Substitutions in a nanobody against a dioxygenase ferredoxin

The target is the ferredoxin subunit of the naphthalene 1,2-dioxygenase system, from Pseudomonadota.

Target sequence: MTTNWIDAAAQDDVPQDDVIGLAIAGRDIALYGVDGEVFATDNICTHGHARLCDGFLDGHEIECPLHQGKFDVRSGQPTCAPVTEALRSYPVKIVGGRVWLAFD

Starting nanobody, numbered sequentially along the chain: QLQLVETGGGLVKPGGSLRLSCVVSGFYRYIRLLAWVRQAPGKELEWVSSIDLEEDITYYEDSVKGRFTISTDNAKNTLYLQMSSLKPEDTAVYYCARAKLGRLRFAYWGQGTQVTVSS

The predicted pose of the binder on its target:
């Protein structure tokens, strides 16, 4: 089994209790720091195309800045209207102080 | 982790000038919006100015427009507020903050720097 892990960012660049956006391999990705862990999803809200990195993270819920829909950053699942469609989430690992993401 | 450290406050007479600095450590290159906010004694927190580093646009609260200038030196991860024509009403603790789009919510603040304008 071959998983294509891509070096995304320095671990120290991922904020605690906050989110950053970055472009990786042509994808717009959001990285979240929560409770010492890092999570990753698509950065574009499924409802209004706003960037989630511009929104507000509260615990494991990211609030879209446009219509205040929310998602669980661990799974990408919607948690608050108006969003109904899940974000894609990505596997994350930390190796050598770097954040690695897996794409299909 | 994000840390914001403000300096440059002090006592100045009306009509005077000050330049506030905020050194940002952590994930500066990923920050889109930085802001200055202030709190006068016994008053609520008031937004002063913001800069959108992605669009290169500055915003000012009406009472400071024309007197205050927000800027950055991205090579030094530093946010500035140049204040001129200072008034007693500008007396406050000034904070540098990371701002978010669509809402006046500030997740990260510095310790603040005191600005006192009096004769």
């Amino acid at each position: 089994m071959t998983t294509n892990w891509i070096d995304a960012a320095a671990q120290d660049d991922v904020p605690q209790d906050d989110v950053i956006g970055l472009a990786i391999a042509g994808r717009d990705i959001a990285l979240y720091g929560v409770d010492g862990e890092v999570f990753a999803t698509d950065n574009i809200c499924t409802h209004g195309h706003a960037r989630l990195c511009d929104g507000f993270l509260d615990g494991h819920e990211i609030e879209c800045p446009l219509h205040q829909g929310k998602f669980d950053v661990r799974s990408g699942q919607p948690t608050c209207a108006p969003v109904t469609e899940a974000l894609r989430s990505y596997p994350v690992k930390i190796v050598g102080g770097r954040v690695w993401l897996a794409f299909d | 982790q994000l840390q914001l450290v403000e300096t440059g406050g002090g006592l100045v007479k009306p009509g005077g000038s000050l330049r506030l600095s905020c050194v940002v450590s952590g994930f500066y290159r990923y920050i889109r919006l930085l802001a200055w906010v202030r709190q006068a004694p016994g008053k609520e927190l008031e937004w002063v100015s913001s800069i959108d580093l992605e669009e290169d646009i500055t915003y000012y609260e009406d009472s400071v427009k024309g007197r205050f200038t927000i800027s950055t030196d991205n090579a030094k991860n530093t946010l500035y507020l140049q204040m001129s024509s200072l008034k007693p009403e500008d007396t406050a603790v000034y904070y540098c903050a990371r701002a978010k789009l669509g809402r006046l919510r500030f997740a990260y603040w510095g310790q603040g720097t005191q600005v006192t304008v009096s004769s």

All structures and binding changes here are computed predictions, not laboratory measurements.

The first variant changes Arg105 to Phe in the binder's CDR3. Its predicted effect on binding, judged against the starting design, is neutral. Both side chains rest against target Phe56, which suggests that this contact needs bulk more than charge. Binder Lys100 and Arg103 also settle against that ring, while Lys100 stops leaning on target Gly55 and binder Leu101 loses its backbone hydrogen bond with target Asp54. The starting design remains the current lead.

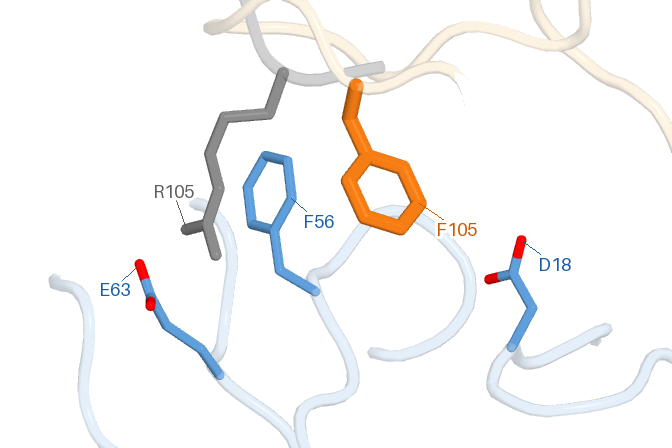
Arg105 to Phe beside target Asp18, Phe56 and Glu63, with the old side chain in gray, the new one in orange and target residues in blue. The close-ups each come from a single predicted structure, whose polar contacts are dashed; the discussion ignores those that don't recur across predictions.

Applied together, Tyr30 to Asn in CDR1 and Arg105 to Ala and Tyr108 to Val in CDR3 are predicted to be detrimental to binding. In the current lead, Tyr30 lies against target Asp13 and Ile20, Arg105 covers target Phe56, and Tyr108 rests on target Asp18 while hydrogen bonding to the backbone of target Gln16. The variant cannot be placed reliably on the target. Smaller side chains probably give up contact surface, but no single substitution can be blamed.

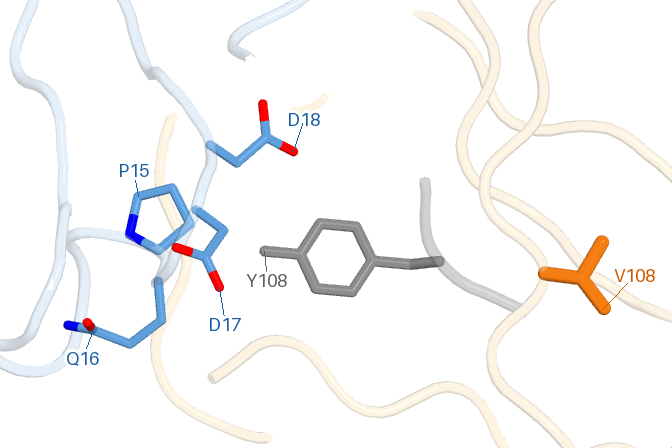
Tyr108 to Val near target Pro15, Gln16, Asp17 and Asp18, with the variant laid onto the earlier pose.

The Gly102 to Pro variant, altered in CDR3, is a stronger predicted binder than the current lead. Glycine only grazes target Pro65, and proline makes similarly light contact with target Glu63, Pro65 and Gln68. Binder Lys100 gains contact with target Phe56, while binder Arg103 loses its salt bridge to target Glu63. With so little new contact, the benefit may come from proline restricting the loop to a suitable shape. This variant becomes the current lead.

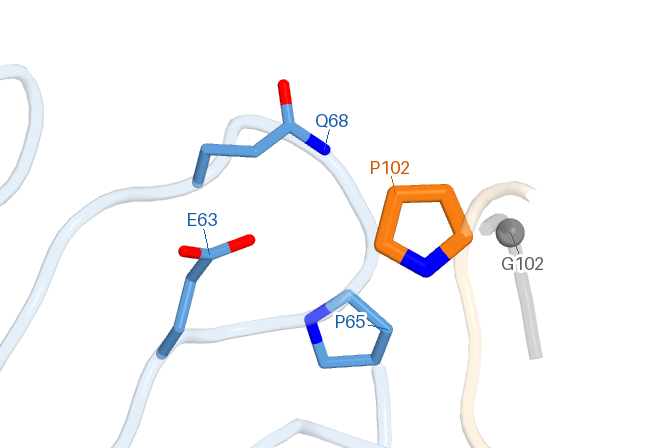
Gly102 to Pro beside target Glu63, Pro65 and Gln68.

The computed effect of Glu54 to Asp, in the binder's CDR2, is neutral. Either acid forms a salt bridge with target Arg51, so the pairing appears to tolerate a side chain one carbon shorter. The current lead keeps Glu54.

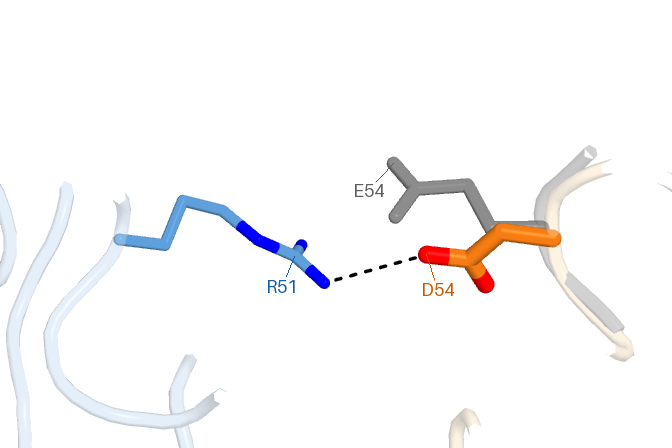
Binder Glu54 to Asp beside target Arg51.

Combining Phe27 to Ser and Tyr30 to Asp in CDR1 with Leu101 to Lys in CDR3 is predicted to harm binding. Beforehand, both rings lie on target Asp13 and Ile20, with Phe27 also reaching target Pro15, and Leu101 sits against target Asp54 and Pro65. The variant docks differently: Ser27 has no lasting contact, Asp30 brushes target Lys70, and Lys101 brushes target Asp18. Lost hydrophobic surface and an acid introduced near target Asp13 are plausible causes, though they cannot be separated. None of the substitutions is kept.

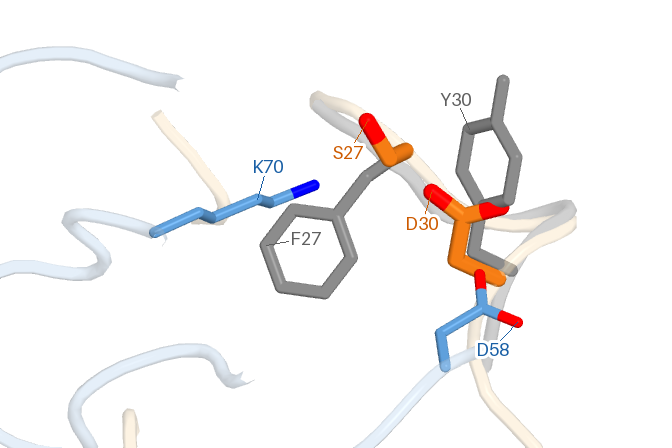
Tyr30 to Asp and Phe27 to Ser with target Asp58 and Lys70, the old binder laid onto the new pose.

Set against the current lead, the Pro102 to Asn variant is modelled as a weaker binder. Proline's light touch on target Glu63, Pro65 and Gln68 gives way to an asparagine with no steady partner. The more flexible residue may also release the loop from a favorable shape, and Pro102 stays.

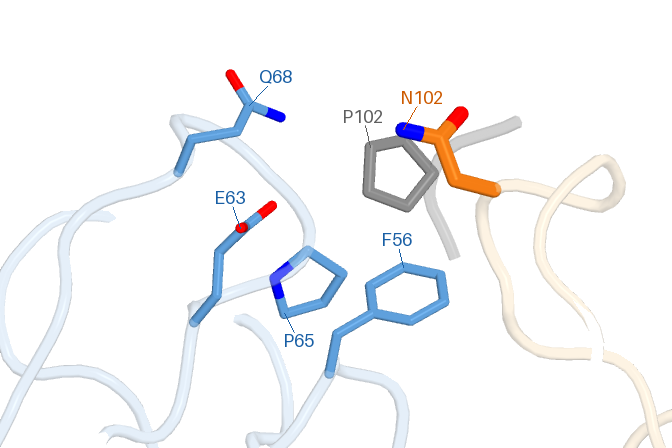
Pro102 to Asn near target Phe56, Glu63, Pro65 and Gln68.

The joint effect of Arg32 to Lys in CDR1, with Arg105 to Tyr and Tyr108 to His in CDR3, is a large reduction in predicted binding. In the current lead, Arg32 forms a salt bridge with target Asp54 despite the nearby positive charge of target Arg51. Arg105 now pairs with target Glu63 as well as covering Phe56, and Tyr108 still meets target Gln16 and Asp18. No dependable pose emerges for the variant, which is dropped. Disturbed salt bridges could explain the loss, but the individual contributions are unknown.

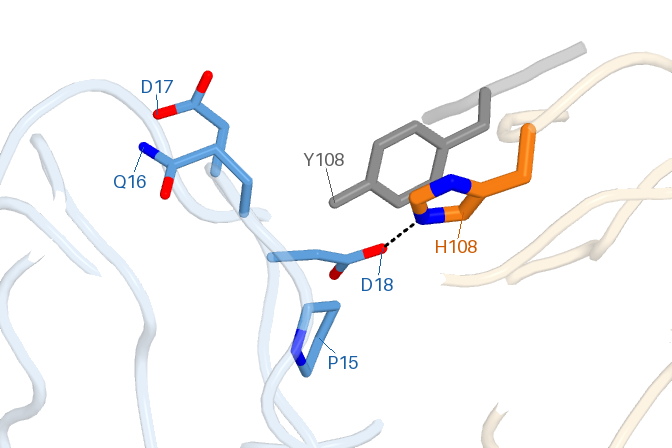
Tyr108 to His near target Pro15, Gln16, Asp17 and Asp18.

On its own, Leu101 to Gly in CDR3 is predicted to be severely detrimental. Leucine fits against target Asp54 and Pro65, and its backbone hydrogen bonds to that of Asp54. With glycine, the binder's position becomes uncertain. Glycine could in principle make the same backbone bond, so the likelier costs are the missing side chain and a looser loop. Leu101 is retained.

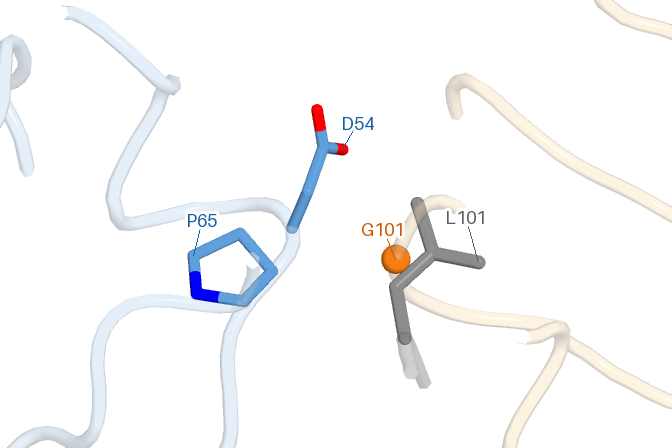
Leu101 to Gly beside target Asp54 and Pro65.

The Arg105 to Asn variant is expected to bind far more weakly than the current lead. Arginine lies along target Phe56 and ends in a salt bridge with target Glu63, whereas the variant finds no well-defined placement. Short, uncharged asparagine probably performs neither job. Phenylalanine, tolerated in the starting design, could at least cover the target ring. Arg105 stays.

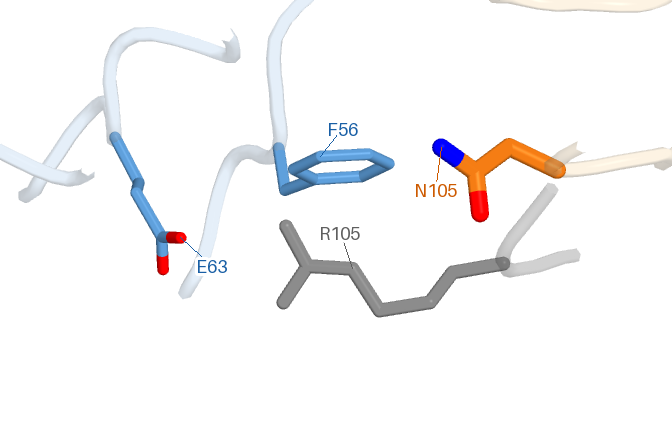
Arg105 to Asn beside target Phe56 and Glu63.

The next variant combines Ile57 to Glu in CDR2 with Ala107 to Lys and Tyr108 to Lys in CDR3, and the predicted effect is an improvement. Where Ala107 only skims target Asp18 and Phe56, Lys107 lies against Asp17, Asp18 and Phe56, forms a salt bridge with Asp17, and hydrogen bonds to the backbones of target Asp17 and Leu57. Lysine's long hydrocarbon stem and positive tip seem well suited to this mix of aromatic surface, acids and backbone oxygens. Lys108 gives up the tyrosine's contacts with target Gln16 and Asp18, and binder position 57 has no steady contact before or after. The contacts point to Lys107, although this variant does not isolate it. All three substitutions pass into the current lead.

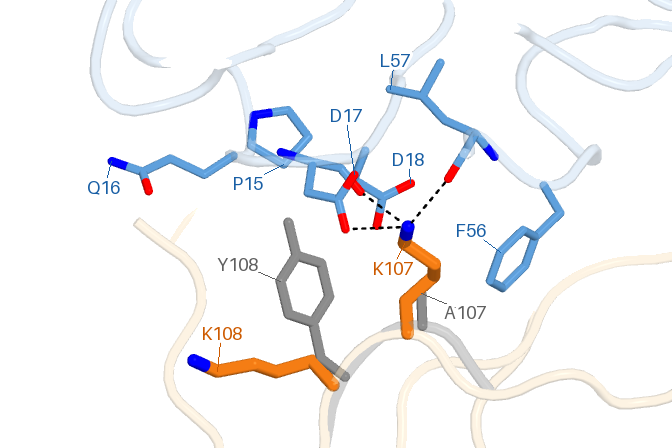
Ala107 to Lys and Tyr108 to Lys among target Pro15, Gln16, Asp17, Asp18, Phe56 and Leu57.

Applied to this binder, Lys107 to His is predicted to be strongly detrimental. Histidine touches and hydrogen bonds to target Asp18, but the links to target Asp17, Phe56 and Leu57 disappear, and binder Phe27 loses contact with target Asp13. Being shorter and mostly uncharged, histidine probably cannot stand in for lysine's extended amine. Lys107 is kept.

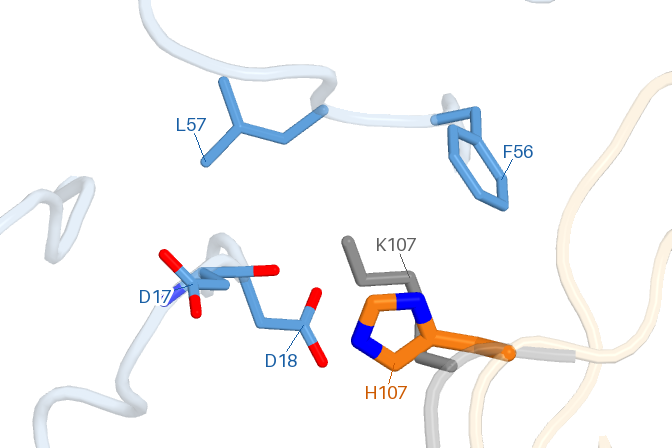
Lys107 to His beside target Asp17, Asp18, Phe56 and Leu57.

The Pro102 to Leu variant is a weaker predicted binder than the current lead. Proline by now sits against target Pro65 and Gln68, while leucine makes no sustained contact. Binder Leu101 loses its backbone hydrogen bond with target Asp54, and framework Gln1 gains contact with target Pro15. Since glycine, asparagine and leucine all trail proline, its ring shape seems to matter more than hydrophobicity alone. The current lead is unchanged.

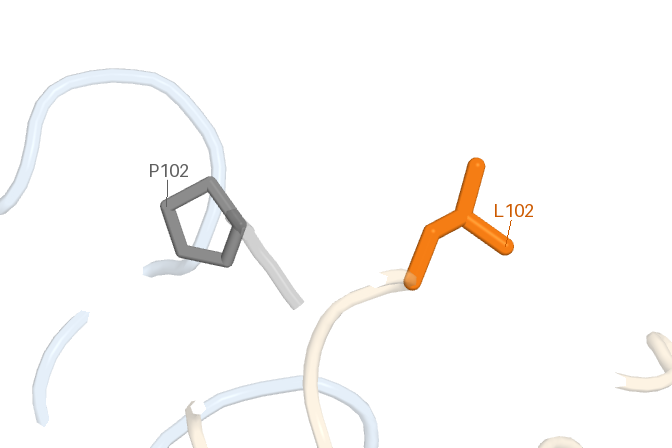
Pro102 to Leu, with the old binder laid onto the new pose and no target residue near enough to draw.

The effect of reverting Glu57 to Ile, Pro102 to Gly and Lys107 to Ala together is a reduction in computed binding. Binder position 57 again has no steady partner. Gly102 keeps only a faint contact with target Pro65, and Ala107 trades lysine's network for a light touch on target Asp18 and Phe56. Binder Arg103 regains its salt bridge with target Glu63 and meets target Gln68, apparently without making up the difference. The result fits the single substitutions at 102 and 107, and the reversions are discarded.

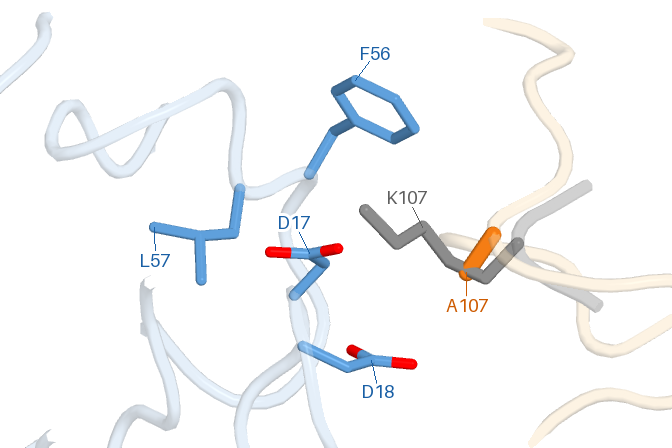
Lys107 to Ala beside target Asp17, Asp18, Phe56 and Leu57.

Arg98 to Lys, at the start of CDR3, is predicted to be unfavorable for binding. Lysine preserves the salt bridge with target Asp18 but not the hydrogen bond to the backbone of target Val19, and binder Phe27 loses contact with target Ile20. Charge alone appears insufficient here, perhaps because arginine's broad guanidinium group can reach the acid and the backbone at once. Arg98 remains.

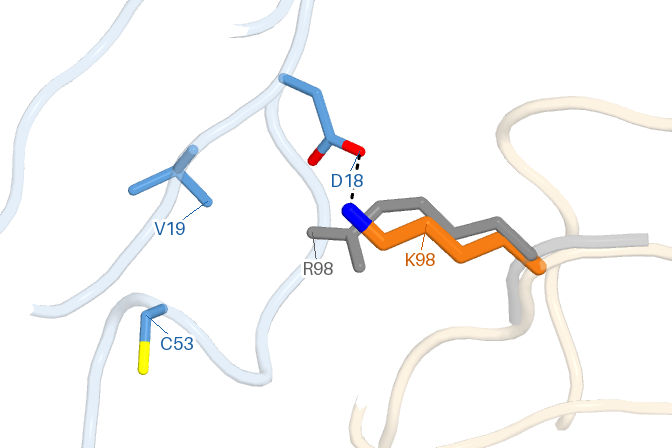
Arg98 to Lys near target Asp18, Val19 and Cys53.

Set against the current lead, the CDR1 variant Phe27 to Ile is modelled as a stronger binder. Isoleucine holds on to target Asp13 and Pro15 but no longer reaches target Ile20. A compact branched side chain may fit more comfortably, though the contacts themselves do not explain the gain. Ile27 is carried forward.

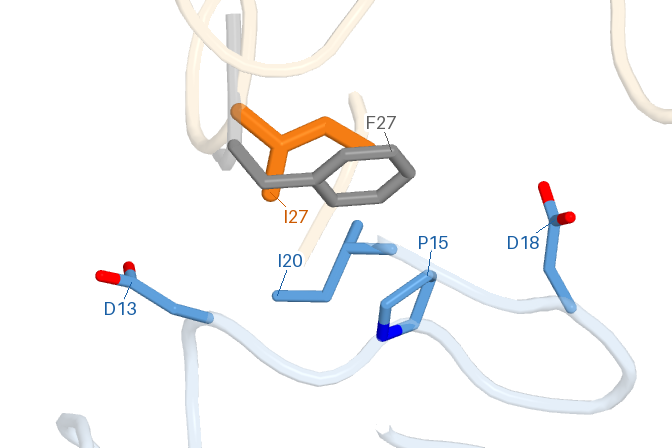
Phe27 to Ile near target Asp13, Pro15, Asp18 and Ile20.

In this background, the predicted effect of Glu54 to Asp in the binder's CDR2 is again neutral. The salt bridge with target Arg51 persists at either side chain length, and Glu54 stays.

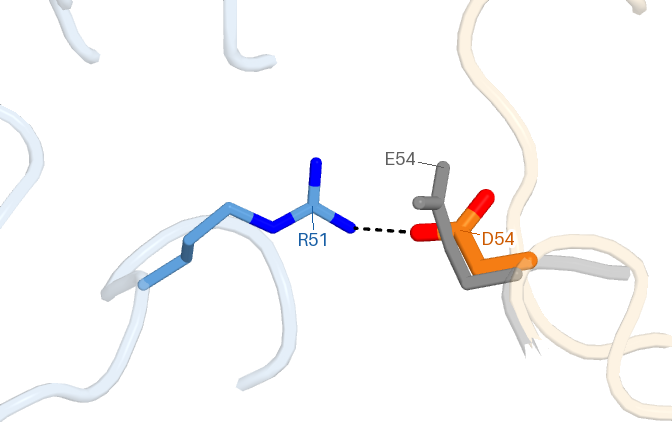
Binder Glu54 to Asp with target Arg51.

The best design overall carries Phe27 to Ile, Ile57 to Glu, Gly102 to Pro, Ala107 to Lys and Tyr108 to Lys. It is predicted to bind far better than the starting nanobody, and its interface is modelled with confidence.

Final sequence: QLQLVETGGGLVKPGGSLRLSCVVSGIYRYIRLLAWVRQAPGKELEWVSSIDLEEDETYYEDSVKGRFTISTDNAKNTLYLQMSSLKPEDTAVYYCARAKLPRLRFKKWGQGTQVTVSS

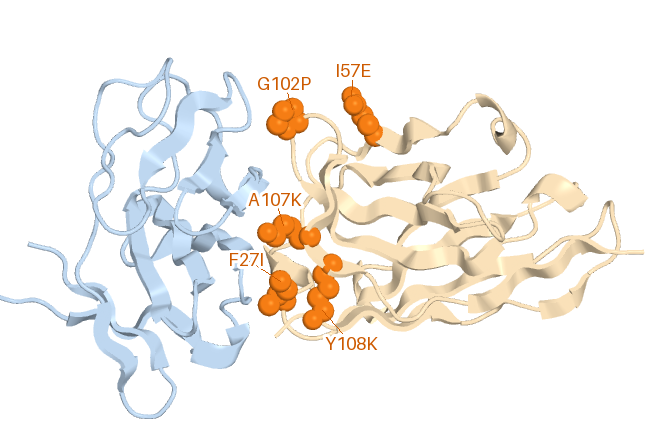
The whole final complex, with the target in pale blue, the binder in pale orange and the side chains that differ from the start as orange spheres.

The predictions favor a binder that meets this acidic surface with long, positive side chains, mostly from CDR3. These are lysine at 107 for target Asp17 and the nearby backbone, arginine at 98 for target Asp18 and Val19, and arginine at 105 for target Phe56 and Glu63, although phenylalanine serves equally at 105 in the starting design. Within the same loop, they favor leucine at 101 and proline at 102. Binder Lys100, Arg29 and Arg32 add salt bridges to target Asp18, Asp13 and Asp54 respectively, but their separate worth is untested. In CDR1, isoleucine is preferred to phenylalanine at 27 against target Asp13 and Pro15, while Tyr30 covers target Ile20. Either acid suits binder position 54 opposite target Arg51. Glu57 and Lys108 come along without steady contacts or any demonstrated benefit of their own.

The predictions disfavor histidine at 107, asparagine at 105 and glycine at 101 most sharply among the single substitutions. They also argue against glycine, asparagine or leucine at 102, against shrinking several contact residues at once, and against assuming that lysine can replace arginine at 98 simply because the charge is the same.